Interviewer: The target is a prokaryotic dksA/traR C4-type zinc finger from Bremerella.

Target sequence: MARTVAKCEICREWIDAERLEAVPGTRLCREHAEQINQYGGEFLTVAREDRTSKSGSLKINIGGVTTERVPNQKAMDQLRDDYEMQLDDD

Starting nanobody, numbered sequentially along the chain: QVQLAESGGGLVQAGGSLRLSCAASGRTESLKYMGWFRQAPGKERDFVAGINLYGGITYYADSVKGRFTITRDNYKNTLYLQMDSLKPEDTAVYYCKGLERDYDGGQKRKVWGQGTLVTVSS

The two are predicted to dock like this:
């Protein structure tokens, strides 16, 4: 079977295959996925009326209310800043 | 504009301690991150420790974990680096670095202090 491959959007290291299978839509290696929890995690859960699905979103039903998992872009930006703070890139 | 001024460097015997300070002045509300780098003679400048100013989350280079502690004084806009169990390898000029943003998604600007020399004698 073909295997999905992707790189961490923060450090550009390969994301291990087990994580890619276990966490659909992940953009982070295990290390950075742990760190982003301090900013609320890689995904947000939003409650939605049945209207339109977002591209790349996962839908999750909770208690009869339609919910959707969306990327947490603010947390991603904050994590990226944290990583870049540690670089001496002149 | 933000300005950074380091102080607290000096000569110390191996095994000793020093505390460095980095005072931030000017438009400090734009600061999002502060940290310390060091440069030993003939070497590249390396990351030492940093703190994000959103939630006070700290980061350390492996070479200083357990010996150095970074803290921030919320009232004075001052960053500290407590350096314990100092080794001759810690000898370097220590620089304070800040990152500014005007707003989320805005351009980041780097600011550096002038540096403070730490010499650790054996």
């Amino acid at each position: 079977m073909a295997r999905t491959v992707a790189k961490c959007e923060i450090c550009r290291e390969w994301i291990d295959a087990e994580r890619l299978e276990a966490v659909p839509g992940t953009r982070l290696c295990r290390e950075h996925a742990e760190q982003i929890n301090q900013y609320g995690g890689e995904f947000l859960t939003v409650a939605r009326e049945d209207r339109t699905s977002k591209s790349g979103s996962l839908k999750i039903n909770i208690g009869g209310v339609t919910t959707e998992r969306v990327p947490n872009q603010k947390a991603m930006d904050q994590l990226r800043d944290d990583y870049e703070m540690q670089l001496d890139d002149d | 504009q933000v300005q950074l001024a380091e102080s607290g460097g000096g000569l110390v015997q191996a095994g000793g301690s020093l505390r460095l300070s980095c005072a931030a002045s000017g438009r400090t509300e734009s600061l999002k991150y502060m940290g310390w780098f060091r440069q030993a003679p003939g070497k590249e400048r390396d990351f030492v420790a940093g703190i994000n100013l959103y939630g006070g989350i700290t980061y350390y280079a492996d070479s200083v974990k357990g010996r150095f502690t970074i803290t921030r004084d919320n009232y004075k806009n001052t960053l500290y680096l407590q350096m314990d169990s100092l080794k001759p390898e810690d000898t370097a000029v220590y620089y304070c670095k800040g990152l500014e943003r005007d707003y989320d998604g805005g351009q980041k600007r780097k600011v550096w202090g002038q540096g403070t020399l730490v010499t650790v004698s054996s």

Designer: Every structure and every effect of a change is inferred from a prediction model, not measured.

Interviewer: Any binding penalty from M34E, in the binder's CDR1?

Designer: None predicted, and no bonus either. The model cannot place the starting design reliably, and the new glutamate finds no lasting contact with the target. The start remains the reference.

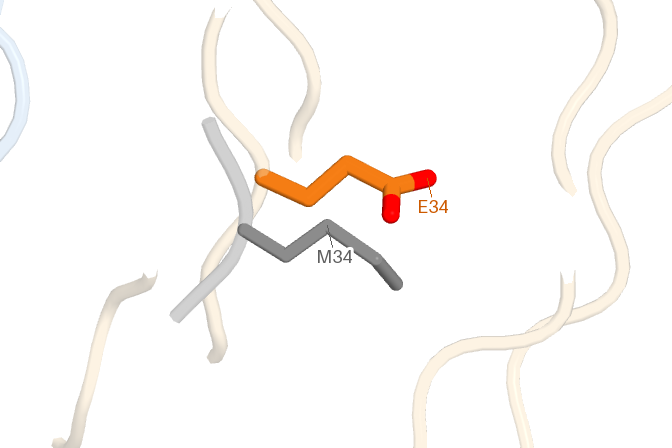
M34E, with no target residue near enough to draw; close-ups show old side chains in gray, new ones in orange and target residues in blue. These views use one predicted model apiece and draw its polar contacts as dashes; a bond that most other predictions lack is treated as absent in the text.

Interviewer: Would N52Y, in CDR2, strengthen the grip?

Designer: No, the predicted grip weakens. Neither version settles into a reliable pose, so contacts cannot say why.

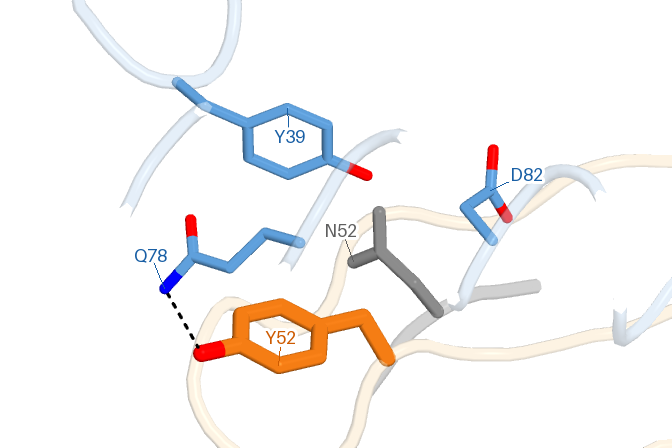
N52Y with target Tyr39, Gln78 and Asp82.

Interviewer: K110H, in CDR3: keep or toss?

Designer: Either, as predicted binding is about the same. The binder's placement stays uncertain, and the reference keeps its lysine.

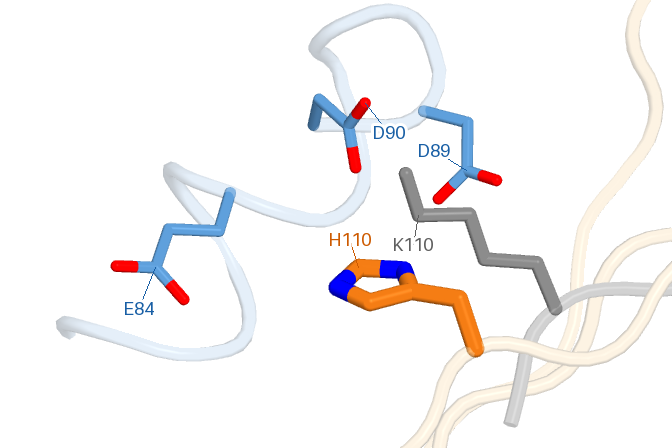
K110H with target Glu84, Asp89 and Asp90.

Interviewer: Does L99M, also in CDR3, weaken binding?

Designer: No, it is predicted to strengthen it. A defined pose emerges, with the binder's Met99 resting against Asp81 and Met85 on a target helix. Methionine is unbranched and flexible, so it may fit that surface more easily than leucine. This becomes the reference.

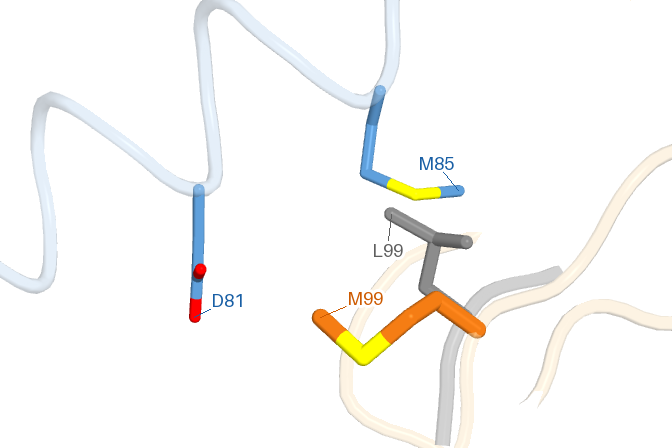
L99M with target Asp81 and Met85.

Interviewer: Any penalty from Y59T in CDR2 together with R101E in CDR3?

Designer: Yes, a predicted penalty, and the pose becomes uncertain. In the reference, the binder's Tyr59 hydrogen-bonds to target Asp82 and lies against it and Gln86, while Arg101 forms a salt bridge with target Asp81. Threonine has less reach, and glutamate could repel this acidic helix. Either might be responsible; both are dropped.

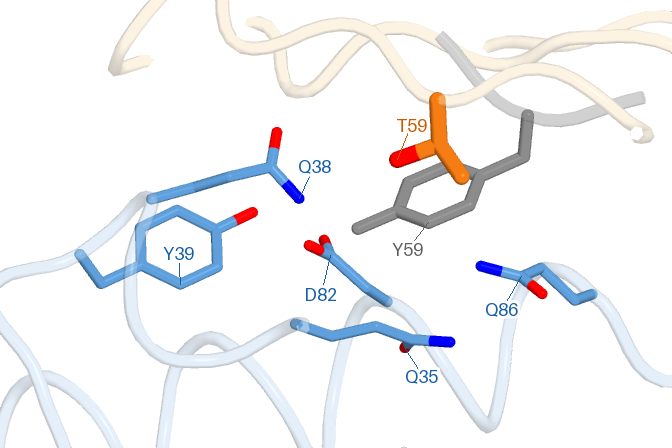
Y59T with target Gln38, Tyr39, Asp82 and Gln86.

Interviewer: Would Y54F in CDR2 plus G98A in CDR3 tighten the hold?

Designer: No, modelled binding stays roughly where it was. The binder's Tyr54 has no persistent contact, whereas phenylalanine leans on target Lys74. Meanwhile, alanine loses Gly98's faint touch on target Met85. These look like minor adjustments, and neither is retained.

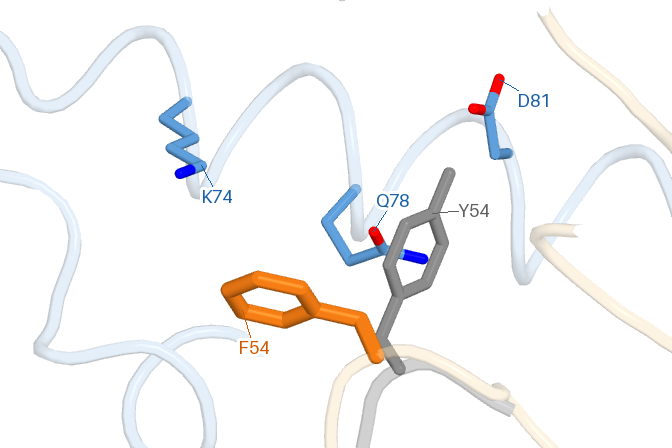
Y54F with target Lys74, Gln78 and Asp81.

Interviewer: I57R in CDR2 with K110A: keep or toss?

Designer: Toss; predicted binding worsens, and the model loses track of the pose. The binder's Ile57 normally nestles against target Gln38 and Tyr39, and Lys110 pairs with Asp89 in the target's acidic tail. Giving up either the hydrophobic contact or the charge pair could explain it.

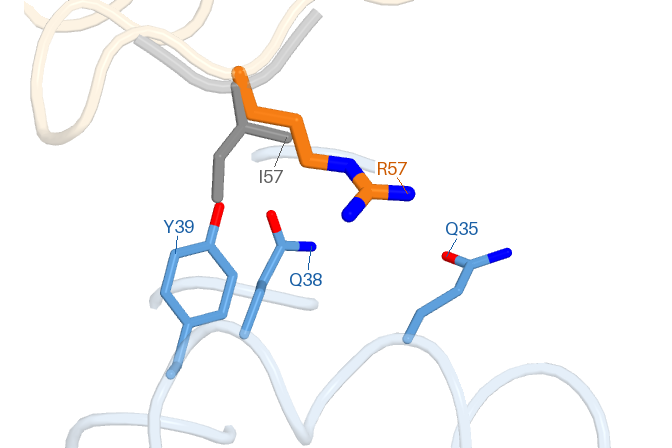
I57R with target Gln35, Gln38 and Tyr39.

Interviewer: Does Y54L with K108V, in CDR3, weaken binding?

Designer: Yes, in the prediction it does. The binder's Lys108 forms salt bridges with target Asp81 and Glu84, but valine only grazes Asp81. Leu54 just brushes target Gln78. The binder's Tyr33 gains contacts with target Gln78, Asp81 and Asp82, apparently too little to compensate. The lost charge is a plausible cause, though it isn't isolated. The reference stands.

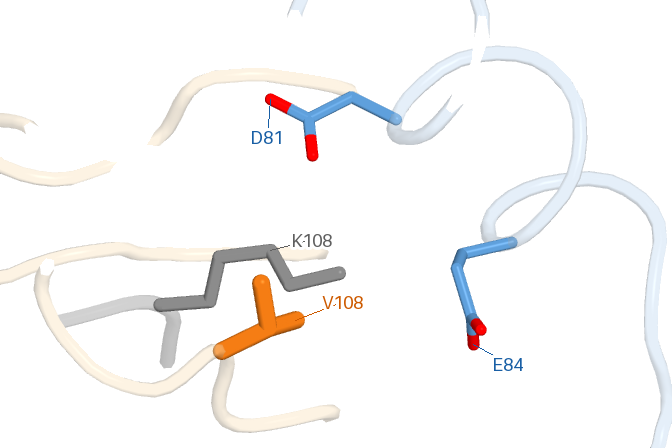
K108V with target Asp81 and Glu84.

Interviewer: Any penalty from G98I?

Designer: None predicted, and no gain. Like glycine, isoleucine only skims target Met85, so its bulk seems to add little contact. The binder's Tyr54 now meets target Tyr39 and Gln78, without evident benefit. Glycine stays.

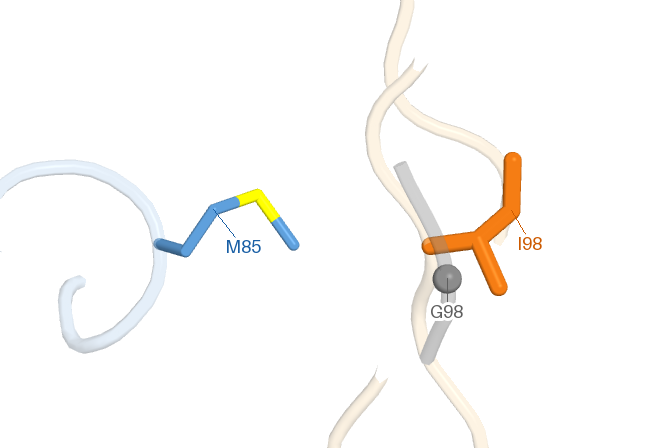
G98I with target Met85.

Interviewer: Would G55Y, in CDR2, strengthen the grip?

Designer: Yes, predicted binding strengthens. Glycine makes no lasting contact here, while tyrosine lies against target Tyr39 and Gln78. Its broad ring probably covers surface that was going unused. The binder's Tyr33 also gains hydrogen bonds to target Gln78 and Asp82, and contact with Asp81. Tyr55 joins Met99 in the reference.

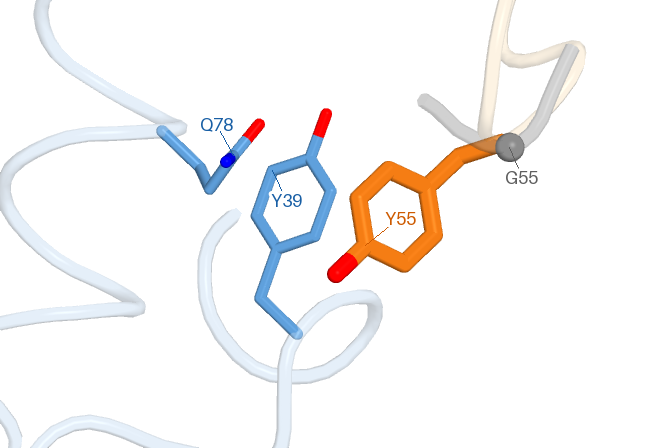
G55Y with target Tyr39 and Gln78.

Interviewer: G50P, in CDR2: keep or toss?

Designer: Toss; predicted binding is far worse, with no dependable pose. The binder's Gly50 lightly touches target Met85. Proline adds bulk, restricts the backbone and removes a backbone hydrogen-bond donor, so it may crowd that spot or distort the binder.

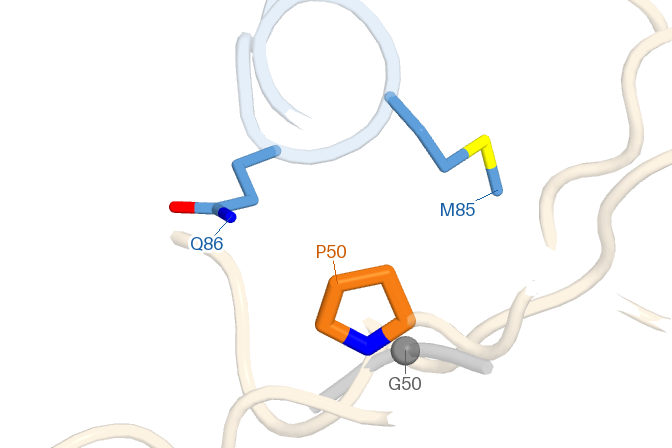
G50P with target Met85 and Gln86.

Interviewer: Does Y59Q weaken binding?

Designer: Yes, the model says so. Glutamine gives up tyrosine's hydrogen bond to target Asp82 and its close fit against Asp82 and Gln86, merely brushing Gln35, Gln38 and Gln86. The binder's Asn52 also loses its bond to target Asp82, although Lys97 gains contact with target Met85. A polar side chain alone seems a poor substitute for the ring, so Tyr59 stays.

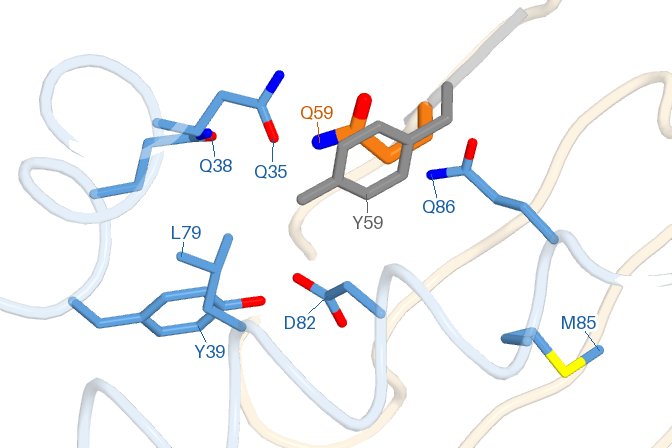
Y59Q with target Gln35, Gln38, Asp82 and Gln86.

Interviewer: Any penalty from Y33N in CDR1 with E100L in CDR3?

Designer: None; it's a predicted bonus. Asn33 preserves tyrosine's hydrogen bond to target Asp82 and contact with Met85, but lets go of Gln78 and Asp81. Position 100 has no consistent contact before or after.

Elsewhere, the binder's Lys32 replaces Arg101 as the partner of target Asp81, Asn52 settles against target Tyr39, and Lys97 against target Met85, while Tyr59 loses its hydrogen bond to target Asp82. A smaller residue at 33 may allow closer seating, and removing Glu100 may ease repulsion from the acidic target. The credit can't be divided, and both enter the reference.

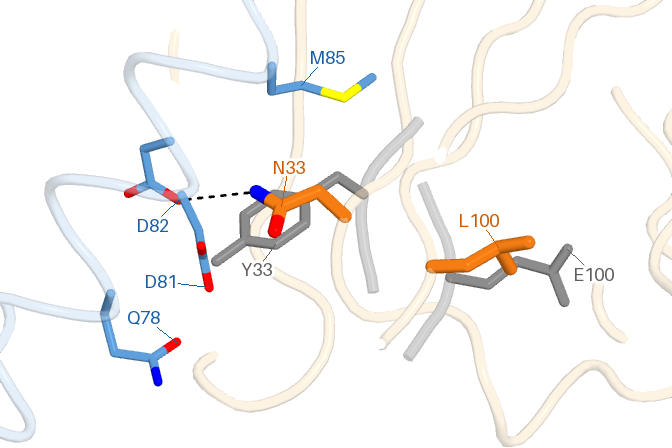
Y33N and E100L with target Gln78, Asp81, Asp82 and Met85.

Interviewer: Would N33T with N52V improve the hold?

Designer: No, it is expected to weaken. Thr33 still meets target Met85 but loses the hydrogen bond to Asp82. The binder's Asn52 bonds to target Tyr39, Gln78 and Asp82, which valine, having no polar group, only grazes. Target Asp81 also switches from the binder's Lys32 back to Arg101. The lost hydrogen bonds probably matter most, and both asparagines stay.

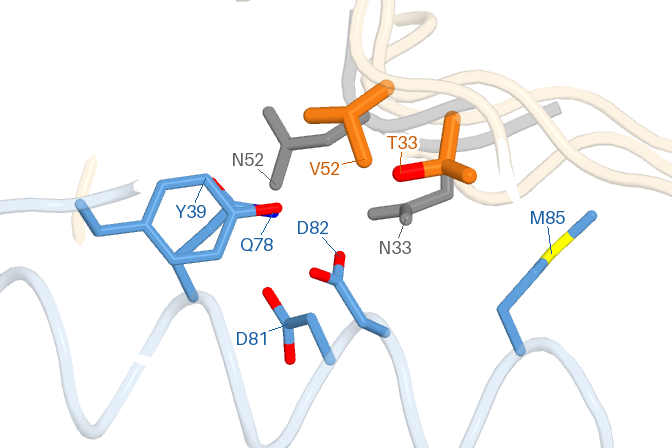
N52V and N33T with target Tyr39, Gln78, Asp82 and Met85.

Interviewer: K32D, in CDR1: keep or toss?

Designer: Either; modelled binding hardly moves. A salt bridge with target Asp81 gives way to two neighboring negative charges, and the binder's Met99 loses contact with Asp81. However, Arg101 takes over the salt bridge, which may compensate. The reference keeps Lys32.

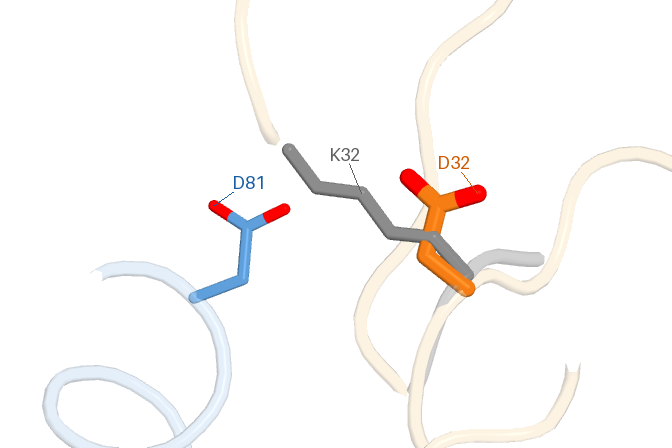
K32D with target Asp81.

Interviewer: Does K32D weaken binding when combined with R109K, in CDR3?

Designer: No, predicted binding looks unaffected. The binder's Asp32 again sits near target Asp81, and neither arginine nor lysine at 109 holds on to the target. No replacement salt bridge appears this round, so the contacts don't explain the tolerance, but Lys32 looks dispensable. Neither change is kept.

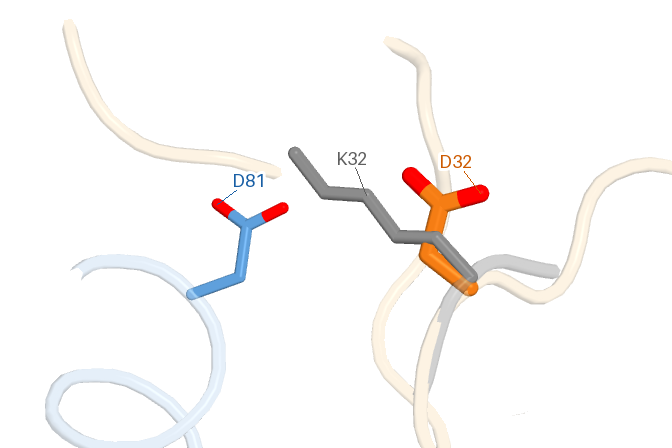
K32D, combined here with R109K, beside target Asp81.

Interviewer: Any penalty from K110H on the current reference?

Designer: None predicted, nor any benefit. The binder's Lys110 rests on target Glu84 and forms salt bridges with it and Asp89. Histidine lies against both and hydrogen-bonds to Asp89, apparently a fair exchange. Lysine stays.

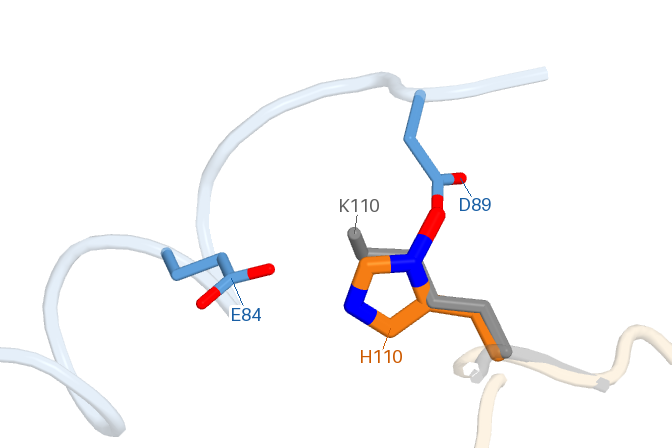
K110H with target Glu84 and Asp89.

Interviewer: Would N52Y strengthen this reference's grip?

Designer: No, the predicted grip is much weaker, and the pose is no longer reliable. The binder's Asn52 fits among target Tyr39, Gln78 and Asp82, bonding to all three. Tyrosine is probably too large to reproduce that arrangement. It is discarded.

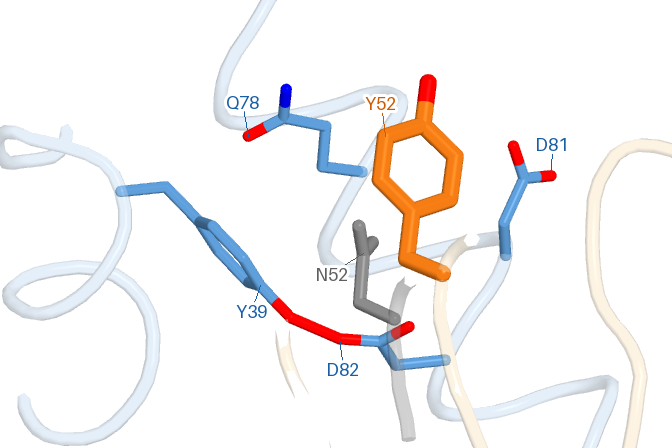
N52Y with target Tyr39, Gln78, Asp81 and Asp82.

Interviewer: G35R, in CDR1: keep or toss?

Designer: Toss; predicted binding falls sharply, and the model can't settle on a placement. The binder's Gly35 just touches target Met85. Arginine might seem suited to an acidic target, but here it probably fills space that the helix needs.

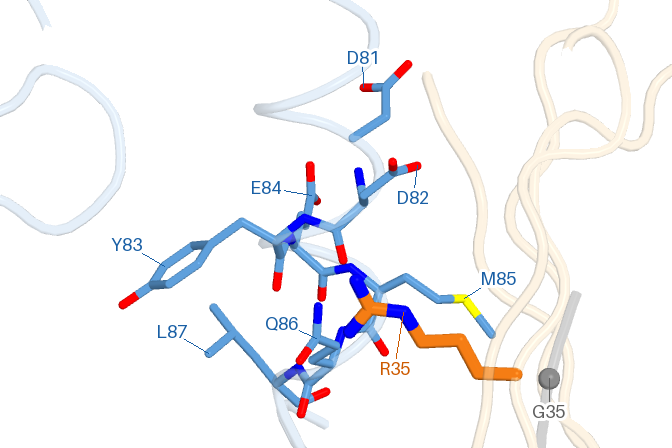
G35R laid onto the reference's pose, with target residues Asp81 through Leu87.

Interviewer: Which design comes out best overall?

Designer: The one carrying Y33N, G55Y, L99M and E100L. Its predicted binding is far better than the start's, though the modelled interface is only moderately certain.

Final sequence: QVQLAESGGGLVQAGGSLRLSCAASGRTESLKNMGWFRQAPGKERDFVAGINLYYGITYYADSVKGRFTITRDNYKNTLYLQMDSLKPEDTAVYYCKGMLRDYDGGQKRKVWGQGTLVTVSS

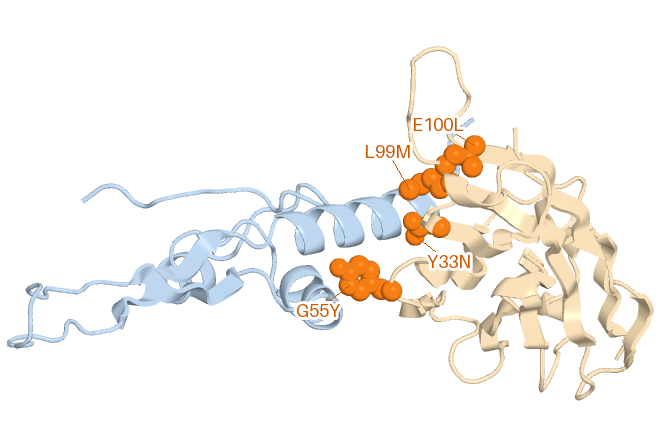
The final complex, with the target pale blue, the binder pale orange and side chains that differ from the start as orange spheres.

Interviewer: What does this target want from a binder?

Designer: The predictions favor a close fit around its helix from Gln78 to Gln86. On the binder, that means flexible Met99 against target Asp81, Glu84 and Met85, with glycines at 35 and 50, which probably leave room for Met85. They favor compact hydrogen-bonding side chains facing target Asp82, especially Asn52, supported by Asn33. Around these go larger surfaces: Tyr55 on target Tyr39 and Gln78, Ile57 on target Gln38 and Tyr39, and Tyr59 on target Asp82, Met85 and Gln86.

Toward the target's acidic tail, the binder's Lys97 bonds to the backbone of Met85 and Leu87, and lysine or histidine at 110 engages Glu84 and Asp89. Framework residues Phe37 and Phe47 cover target Gln86, and Arg45 pairs with target Asp88, though these three and Lys97 are never varied.

The predictions argue against arginine at binder position 35, proline at 50, a bulky ring at 52 and losing the ring at 59. Removing positive charges at 101, 108 or 110 calls for caution, although those setbacks all involve paired changes. Not every salt bridge is essential, since even reversing the charge at 32 leaves predicted binding about the same.